# Designing a minibinder for a fungal peptidylprolyl isomerase

The target is a peptidylprolyl isomerase from Aspergillaceae, an enzyme that interconverts cis and trans peptide bonds preceding proline.

Target sequence: MGVTKQTISPGNGTDFPNPGSMCAIDYTGALYDPSRADNHFMGKEFDSSRSRGPLEVNIGIGKVIKGWDQGVLQMSLGERAILTISSDSAYGQRGFAGLIPAHSDLVFDCHLVSIDGKSI

Starting minibinder, 89 residues: MEKPKEVTVIFEDAKDVTEEEIARRIEEGLELLAGDRLIVVMKKGATLRVRRKLIKVLEKLKKDGIIEDYMQHPVSKGATFVEVKKRER

Here is the predicted structure of the unmutated complex.
């Protein structure tokens, strides 16, 4: 498994996405940095939904990186969690467009805002 | 002339773009493309409403068999970045 989830704030514990669910997710993404245990190992930030609002995406069917598909399926509605994603569940040896180096593990601070239009 | 193996469609400011304009720009990019990879970038103005328009257009293009699929990338430094896979052959 290429993703580890650490819950920061619990969700409702009953509503979980199914494969294909339309989820709205607020996130901040950073490169994994083993020296930043003080901040969930979040190193250099490469993206945030702050300026655009939540990302709306169907989860579990390959519309985002594998680590998101696997990690968000384990979140309940309203949960905030840190997803630590190994490079093989993200962008692997290729990396991404000068933003993500090859072989980069990623850390996402995610908040599952809605599942199929349902929110808290 | 050699067609590019990858095409990027850039909206410098996506505020107030219509579904029709999004579809037109993507289909034009697909016509230029020799490979299977088209990238849509909205550098700013990609509000929730605009992003929903983009996804609606992409789902229709997939349903109509014009594209194979698409993938959103949460690594775009605040921009909206969607990778589109053109149907081969």

The site on the target includes an aromatic pocket (Y27, F46, W68, Y91, F108), a neighboring loop bearing F96, L99 and I100, and a rim with the charged residues D47, R52, E56 and K63. All structures and outcomes here are model predictions, and experiments might show something different.

Each round makes substitutions in the binder and is compared with the running best, initially the starting design.

## Round 1

Binder T80, in strand 4, only grazes target R52. What does T80Y do?

Prediction: The variant ranks higher and becomes the running best. Y80 brushes target L55, while binder Q72 and F81 gain packing against target V57 and L99. Binder M71 loses target I65, and G78 loses its backbone hydrogen bonds. The benefit may come from a small resettling of the interface.

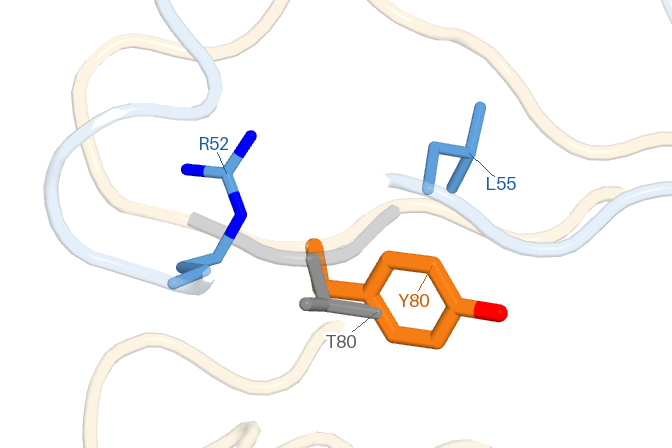
T80Y beside target R52 and L55, with the old side chain gray, the new one orange and target residues blue. Only one of the repeated predictions is pictured each time, with dashes for its possible hydrogen bonds; the text counts only contacts that most of the models share.

## Round 2

Binder L48, in helix 2, rests against target E56, and D69, in strand 3, forms a salt bridge with target K63. How do L48M and D69P fare together?

Prediction: The pair ranks lower and is dropped. M48 adds contact with target P54, but P69 has no lasting partner, although binder E59 and Y70 now bond to target K63. Proline may disturb the strand, but neither substitution is tested alone.

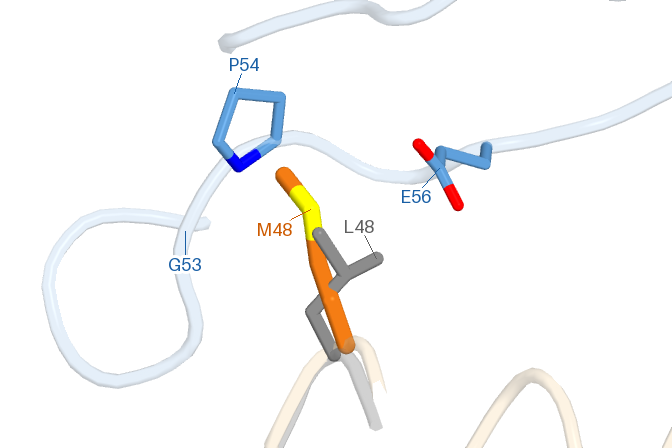
L48M near target G53, P54 and E56.

## Round 3

Binder Q72, in strand 3, hydrogen-bonds to the backbones of target E56 and K63 and touches target V57. What follows from Q72F?

Prediction: It ranks far worse and is discarded. No reliable binding pose emerges. Phenylalanine cannot replace glutamine's side-chain hydrogen bond, and its ring may crowd the backbone pairing.

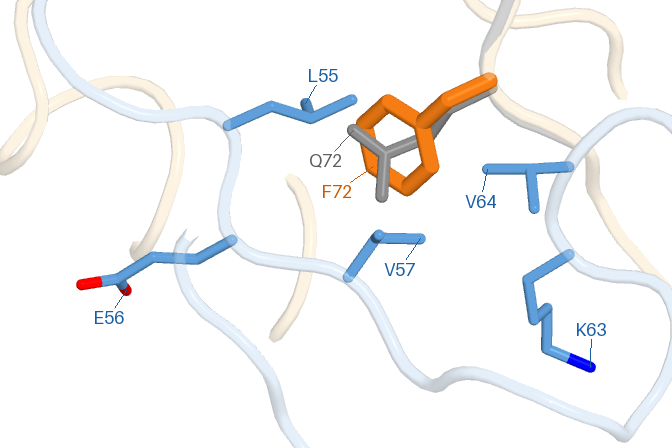
Q72F amid target L55, E56, V57, K63 and V64.

## Round 4

Binder S76, in the loop after strand 3, hydrogen-bonds through its backbone to target D47. How does S76D compare?

Prediction: The substitution is predicted to be neutral and is not kept. D76 retains that bond, adds one to target R52 and touches target L99. Placing a negative charge near target D47 may offset these gains.

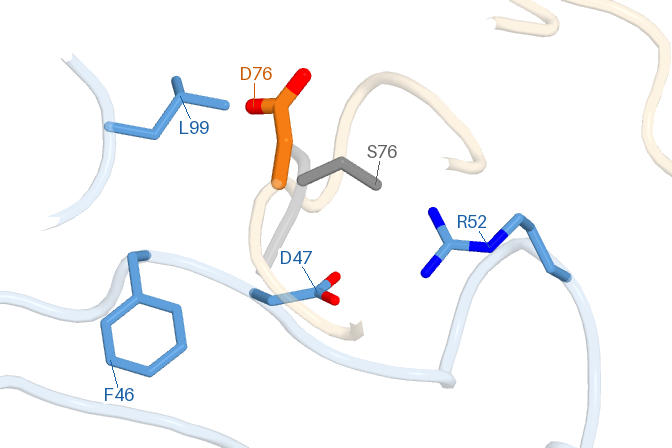
S76D with target F46, D47, R52 and L99.

## Round 5

Binder L48 contacts target E56, while H73, in strand 3, hydrogen-bonds to target Y91 and lies against it and F96. What happens with L48K and H73Y?

Prediction: Predicted binding is much weaker, so the running best stays. The model cannot place the variant with confidence. Tyrosine may be too large for the histidine's niche, though the lysine could also contribute.

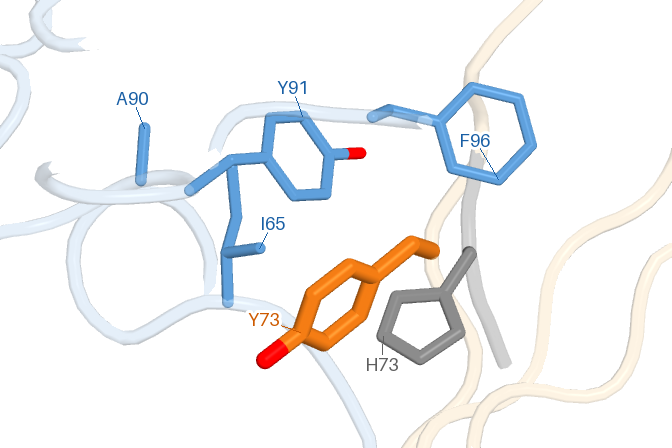
H73Y among target I65, A90, Y91 and F96.

## Round 6

Binder R37, in strand 2, sits near target R94, another positive charge. What is the effect of R37M?

Prediction: It is computed to be unfavorable and is set aside. M37 makes no persistent target contact, and binder F81 loses target L99. Removing a repulsion would ordinarily help, and the contacts offer no clear explanation.

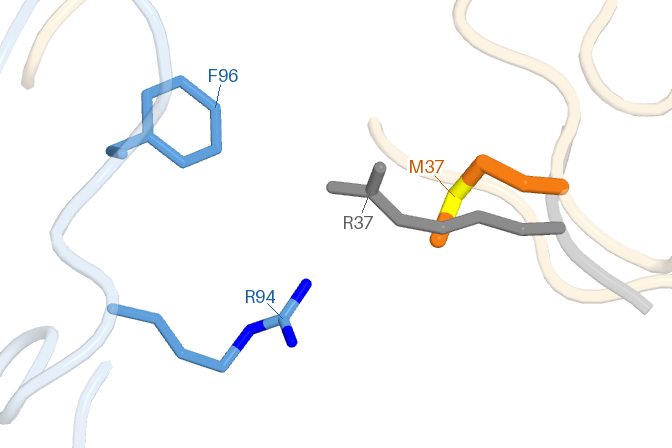
R37M near target R94 and F96.

## Round 7

In the binder's loop, P74 nestles against target Y27, W68 and F108, and V75 against target F46, Y91, F96 and I100. How does the pocket respond to P74F and V75I?

Prediction: The variant ranks far lower and is dropped. F74 reaches additional target residues, D47 and I65, but I75 loses all of valine's packing, and binder S76 loses its bond to target D47. Together, the larger side chains probably overfill the pocket and displace the loop.

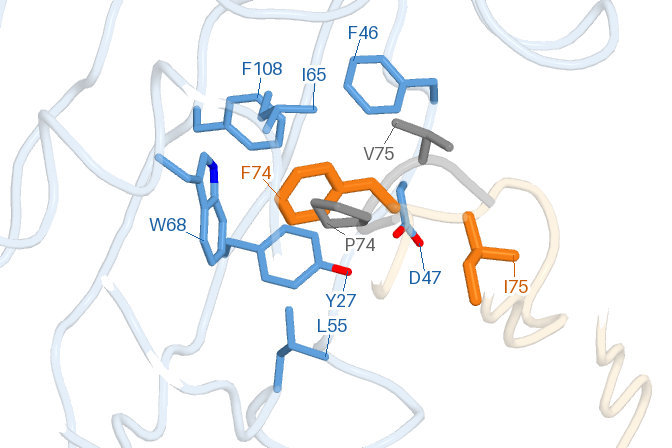
P74F and V75I with target Y27, F46, D47, L55, I65, W68 and F108.

## Round 8

Binder R52, in helix 2, forms a salt bridge with target E56, and binder S76 bonds to target D47. What comes of R52E with S76N?

Prediction: The pair is predicted to be strongly deleterious and is not kept. N76 preserves the backbone bond and touches target L99, but E52 now faces target E56 with the same charge. Turning attraction into repulsion is the likelier cause, although it is not isolated.

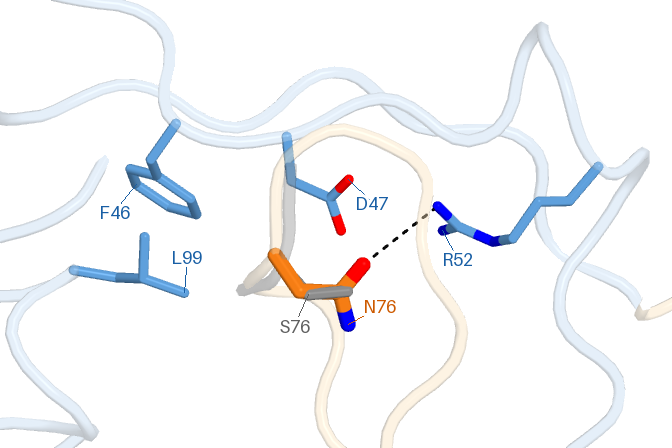
S76N beside target F46, D47, R52 and L99.

## Round 9

Binder R51, in helix 2, hydrogen-bonds to the backbones of target R52 and P54, close to that arginine's positive charge. Where does R51E rank?

Prediction: It ranks much worse, leaving the running best in place. E51 gains a salt bridge with target R52 but loses the bonds to the backbone. Glutamate cannot donate to carbonyl oxygens as arginine does, and those bonds appear to matter more than matching charges.

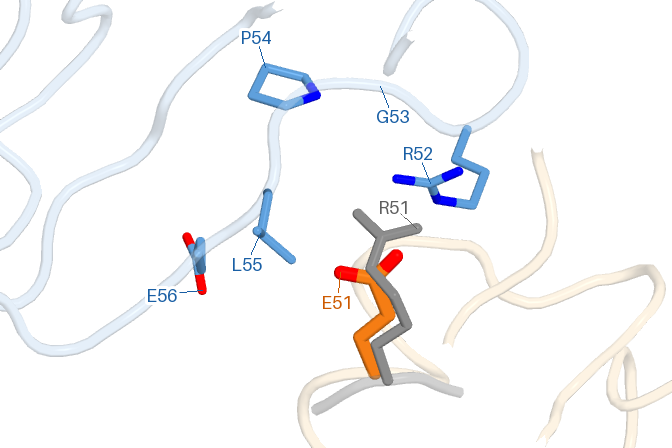
R51E along target R52, G53, P54, L55 and E56.

## Round 10

Binder L48 leans on target E56, and F81, in strand 4, on target F96 and L99. What do L48I and F81I bring?

Prediction: The pair ranks better and becomes the running best. I48 only skims target R52, P54 and E56, while I81 keeps F96 and gives up L99. The branched side chains may fit more comfortably, but the contacts do not explain the gain, and neither substitution can be credited alone.

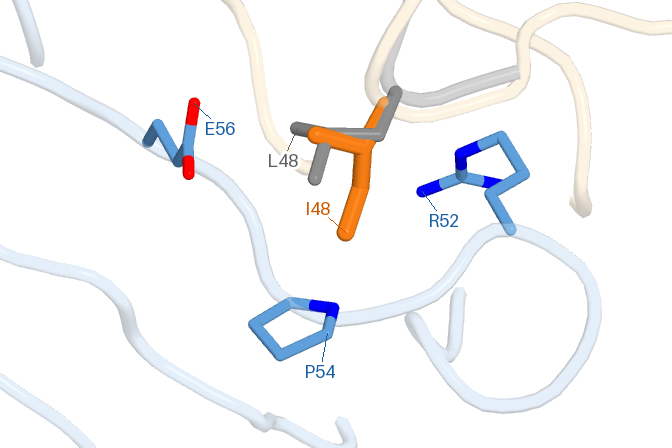
L48I near target R52, P54 and E56.

## Round 11

Binder T47, in a loop, has no regular target partner, whereas M71, in strand 3, lies against target K63 and V64. How do T47I and M71S turn out?

Prediction: Predicted binding is far weaker, and both are discarded. The pose becomes uncertain. Serine is probably too small and polar to replace methionine's packing, though T47I may share responsibility.

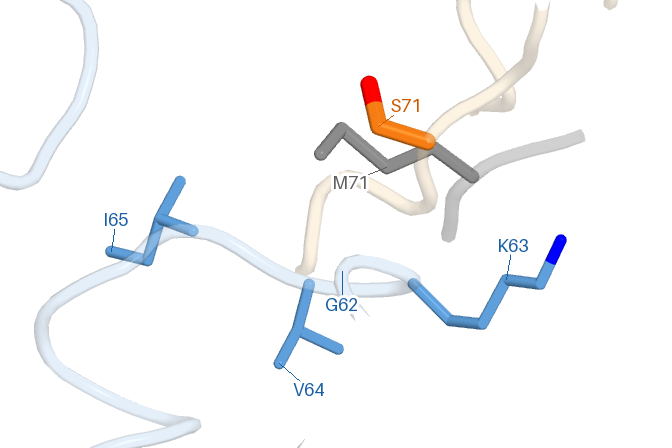
M71S facing target G62, K63, V64 and I65.

## Round 12

Binder H73 engages target Y91 and F96, while E88, in a loop, makes no lasting target contact. What results from H73K and E88K?

Prediction: The variant ranks lower and is dropped. K73 still touches target Y91 but loses the hydrogen bond and F96. Binder V75 slips from target F46, while binder K77 gains a salt bridge with target E45. Histidine's compact polar ring likely suits this aromatic niche better, although E88K is not tested separately.

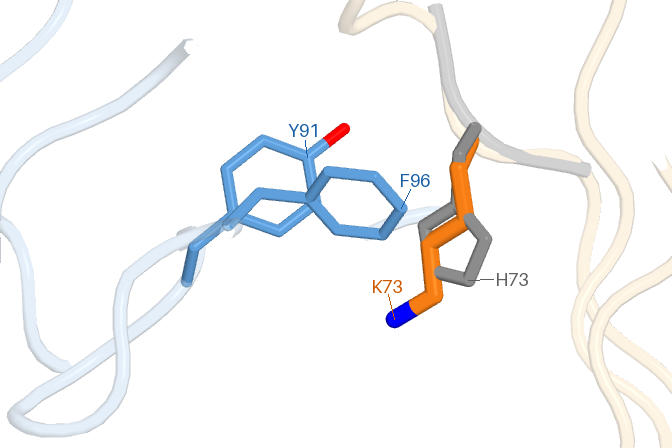
H73K against target Y91 and F96.

## Round 13

Binder A46, in a loop, makes only glancing contact with target R52. What does A46V change?

Prediction: The ranking is essentially unchanged, and alanine stays. V46 sits more closely against target R52, but packing on a flexible, charged side chain may be worth little.

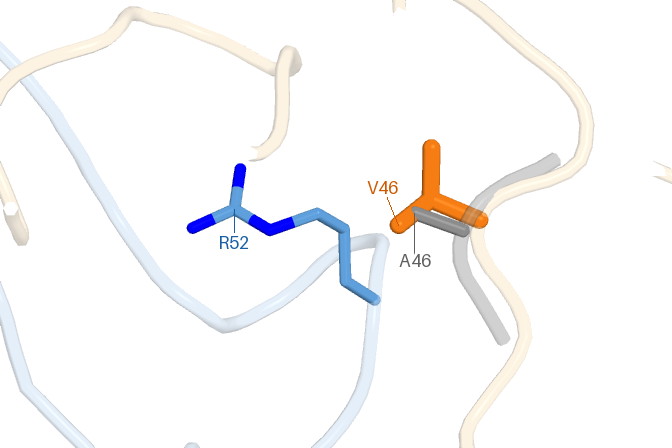
A46V next to target R52.

## Round 14

In the running best, binder S76 hydrogen-bonds to target D47 through both backbone and side chain. How does S76G fare?

Prediction: It is computed to be favorable and becomes the running best. G76 retains only the backbone bond. Glycine's wider range of backbone angles may let the loop settle with less strain, outweighing the lost side-chain bond.

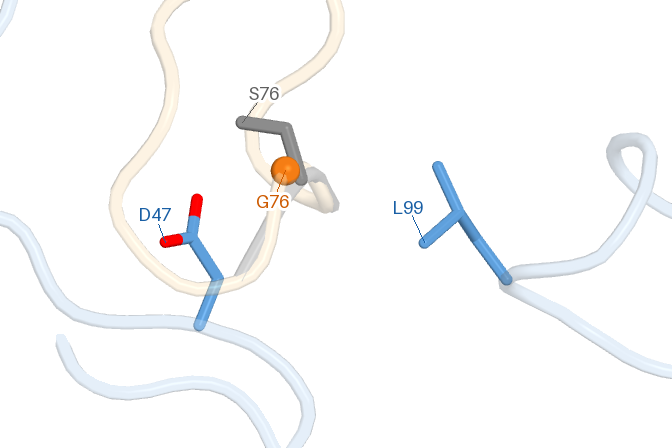
S76G near target D47 and L99.

## Round 15

Binder K62, in helix 2, lies near the likewise positive target K63, and binder I81 touches target F96. What about K62E with I81M?

Prediction: The pair ranks about level with the running best and is not adopted. E62 forms a salt bridge with target K63, and M81 extends to target L99. That lysine already has acidic partners, so another may add little, or the two substitutions may offset each other.

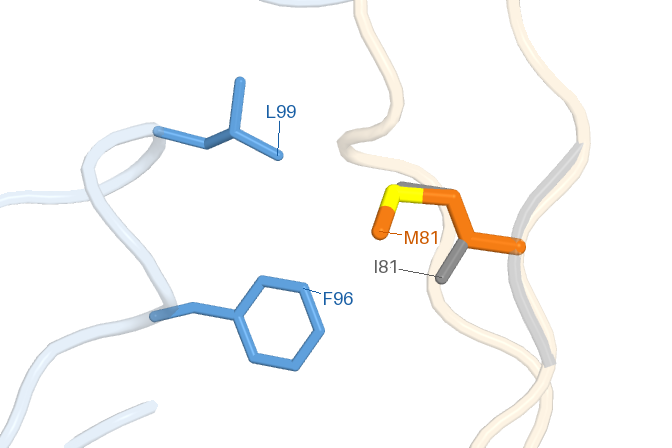
I81M with target F96 and L99.

## Round 16

Binder E59, in helix 2, forms a salt bridge with target K63, and Y70, in strand 3, rests on the same lysine. What is the outcome of E59D and Y70D?

Prediction: The combination is predicted to be neutral, and the running best stays. The shorter D59 loses its bridge while D70 makes one, plausibly an even exchange.

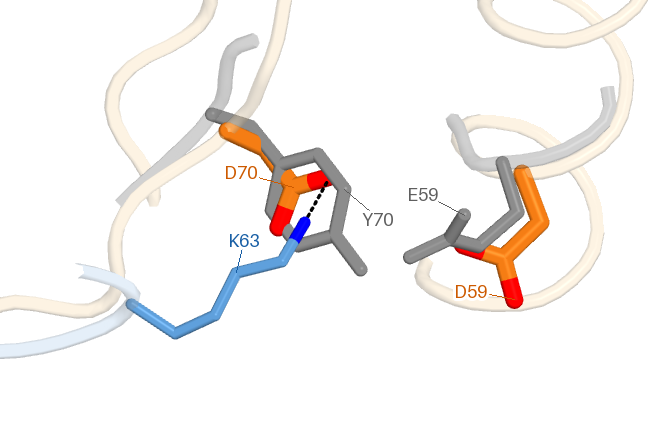
Y70D and E59D around target K63.

## Round 17

Binder D69 pairs with target K63, and the backbone of binder G76 bonds to target D47. How do D69E and G76N compare?

Prediction: The variant ranks far lower and is discarded. No dependable pose is found. Asparagine may restrict the loop, or the longer glutamate may fit poorly. Since aspartate at 76 is tolerated in round 4, size at that position seems an incomplete explanation.

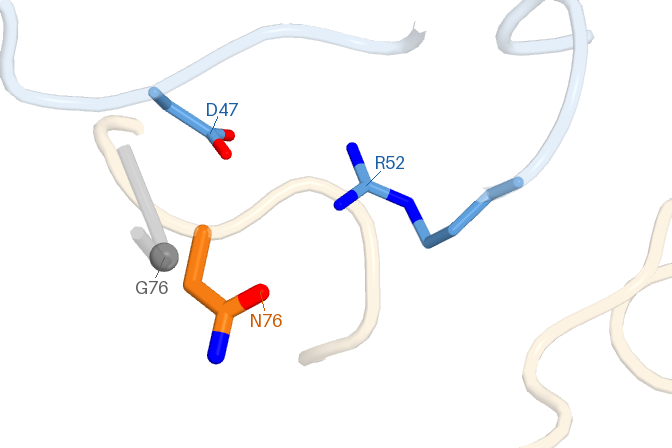
G76N near target D47 and R52, with the variant laid onto the earlier design's pose.

## What this target wants from a binder

The best design overall comes from round 14 and carries T80Y, L48I, F81I and S76G. It ranks far better than the start, and its interface is predicted with confidence.

Final sequence: MEKPKEVTVIFEDAKDVTEEEIARRIEEGLELLAGDRLIVVMKKGATIRVRRKLIKVLEKLKKDGIIEDYMQHPVGKGAYIVEVKKRER

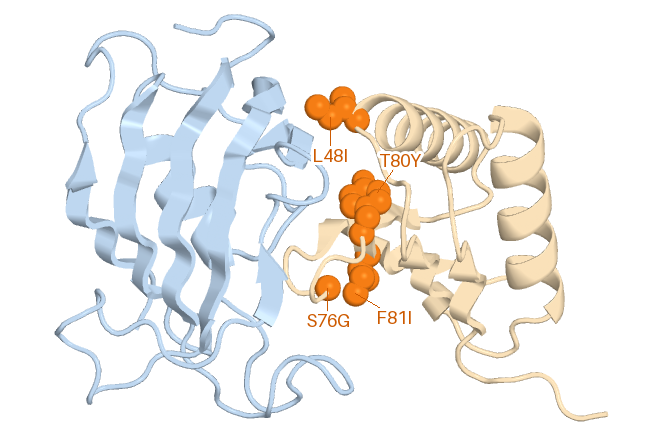
The final complex, with the target pale blue, the binder pale orange and side chains that differ from the start as orange spheres.

The predictions favor an interface carried by binder positions 71 to 78. Compact, nonpolar P74 and V75 fill the target's aromatic pocket, and H73 offers a small polar ring to target Y91 and F96. Binder Q72 supplies hydrogen bonds to the target backbone, with nonpolar M71 covering target K63 and V64. Glycine is favored at 76, where the loop's backbone meets target D47.

At the rim, the predictions favor binder R51 as a donor to the target backbone and a positive binder residue at 52 opposite target E56. They also favor tyrosine at 80 and isoleucines at 48 and 81, the latter assessed as a pair. The acidic partners of target K63 appear open to some rearrangement.

The changes they disfavor are enlarging 74 and 75 together, phenylalanine at 72, glutamate at 51 and methionine at 37. Glutamate at 52, proline at 69, serine at 71, tyrosine or lysine at 73 and asparagine at 76 are suspect, though each appears only alongside another substitution. Extra contacts or salt bridges do not by themselves ensure stronger predicted binding.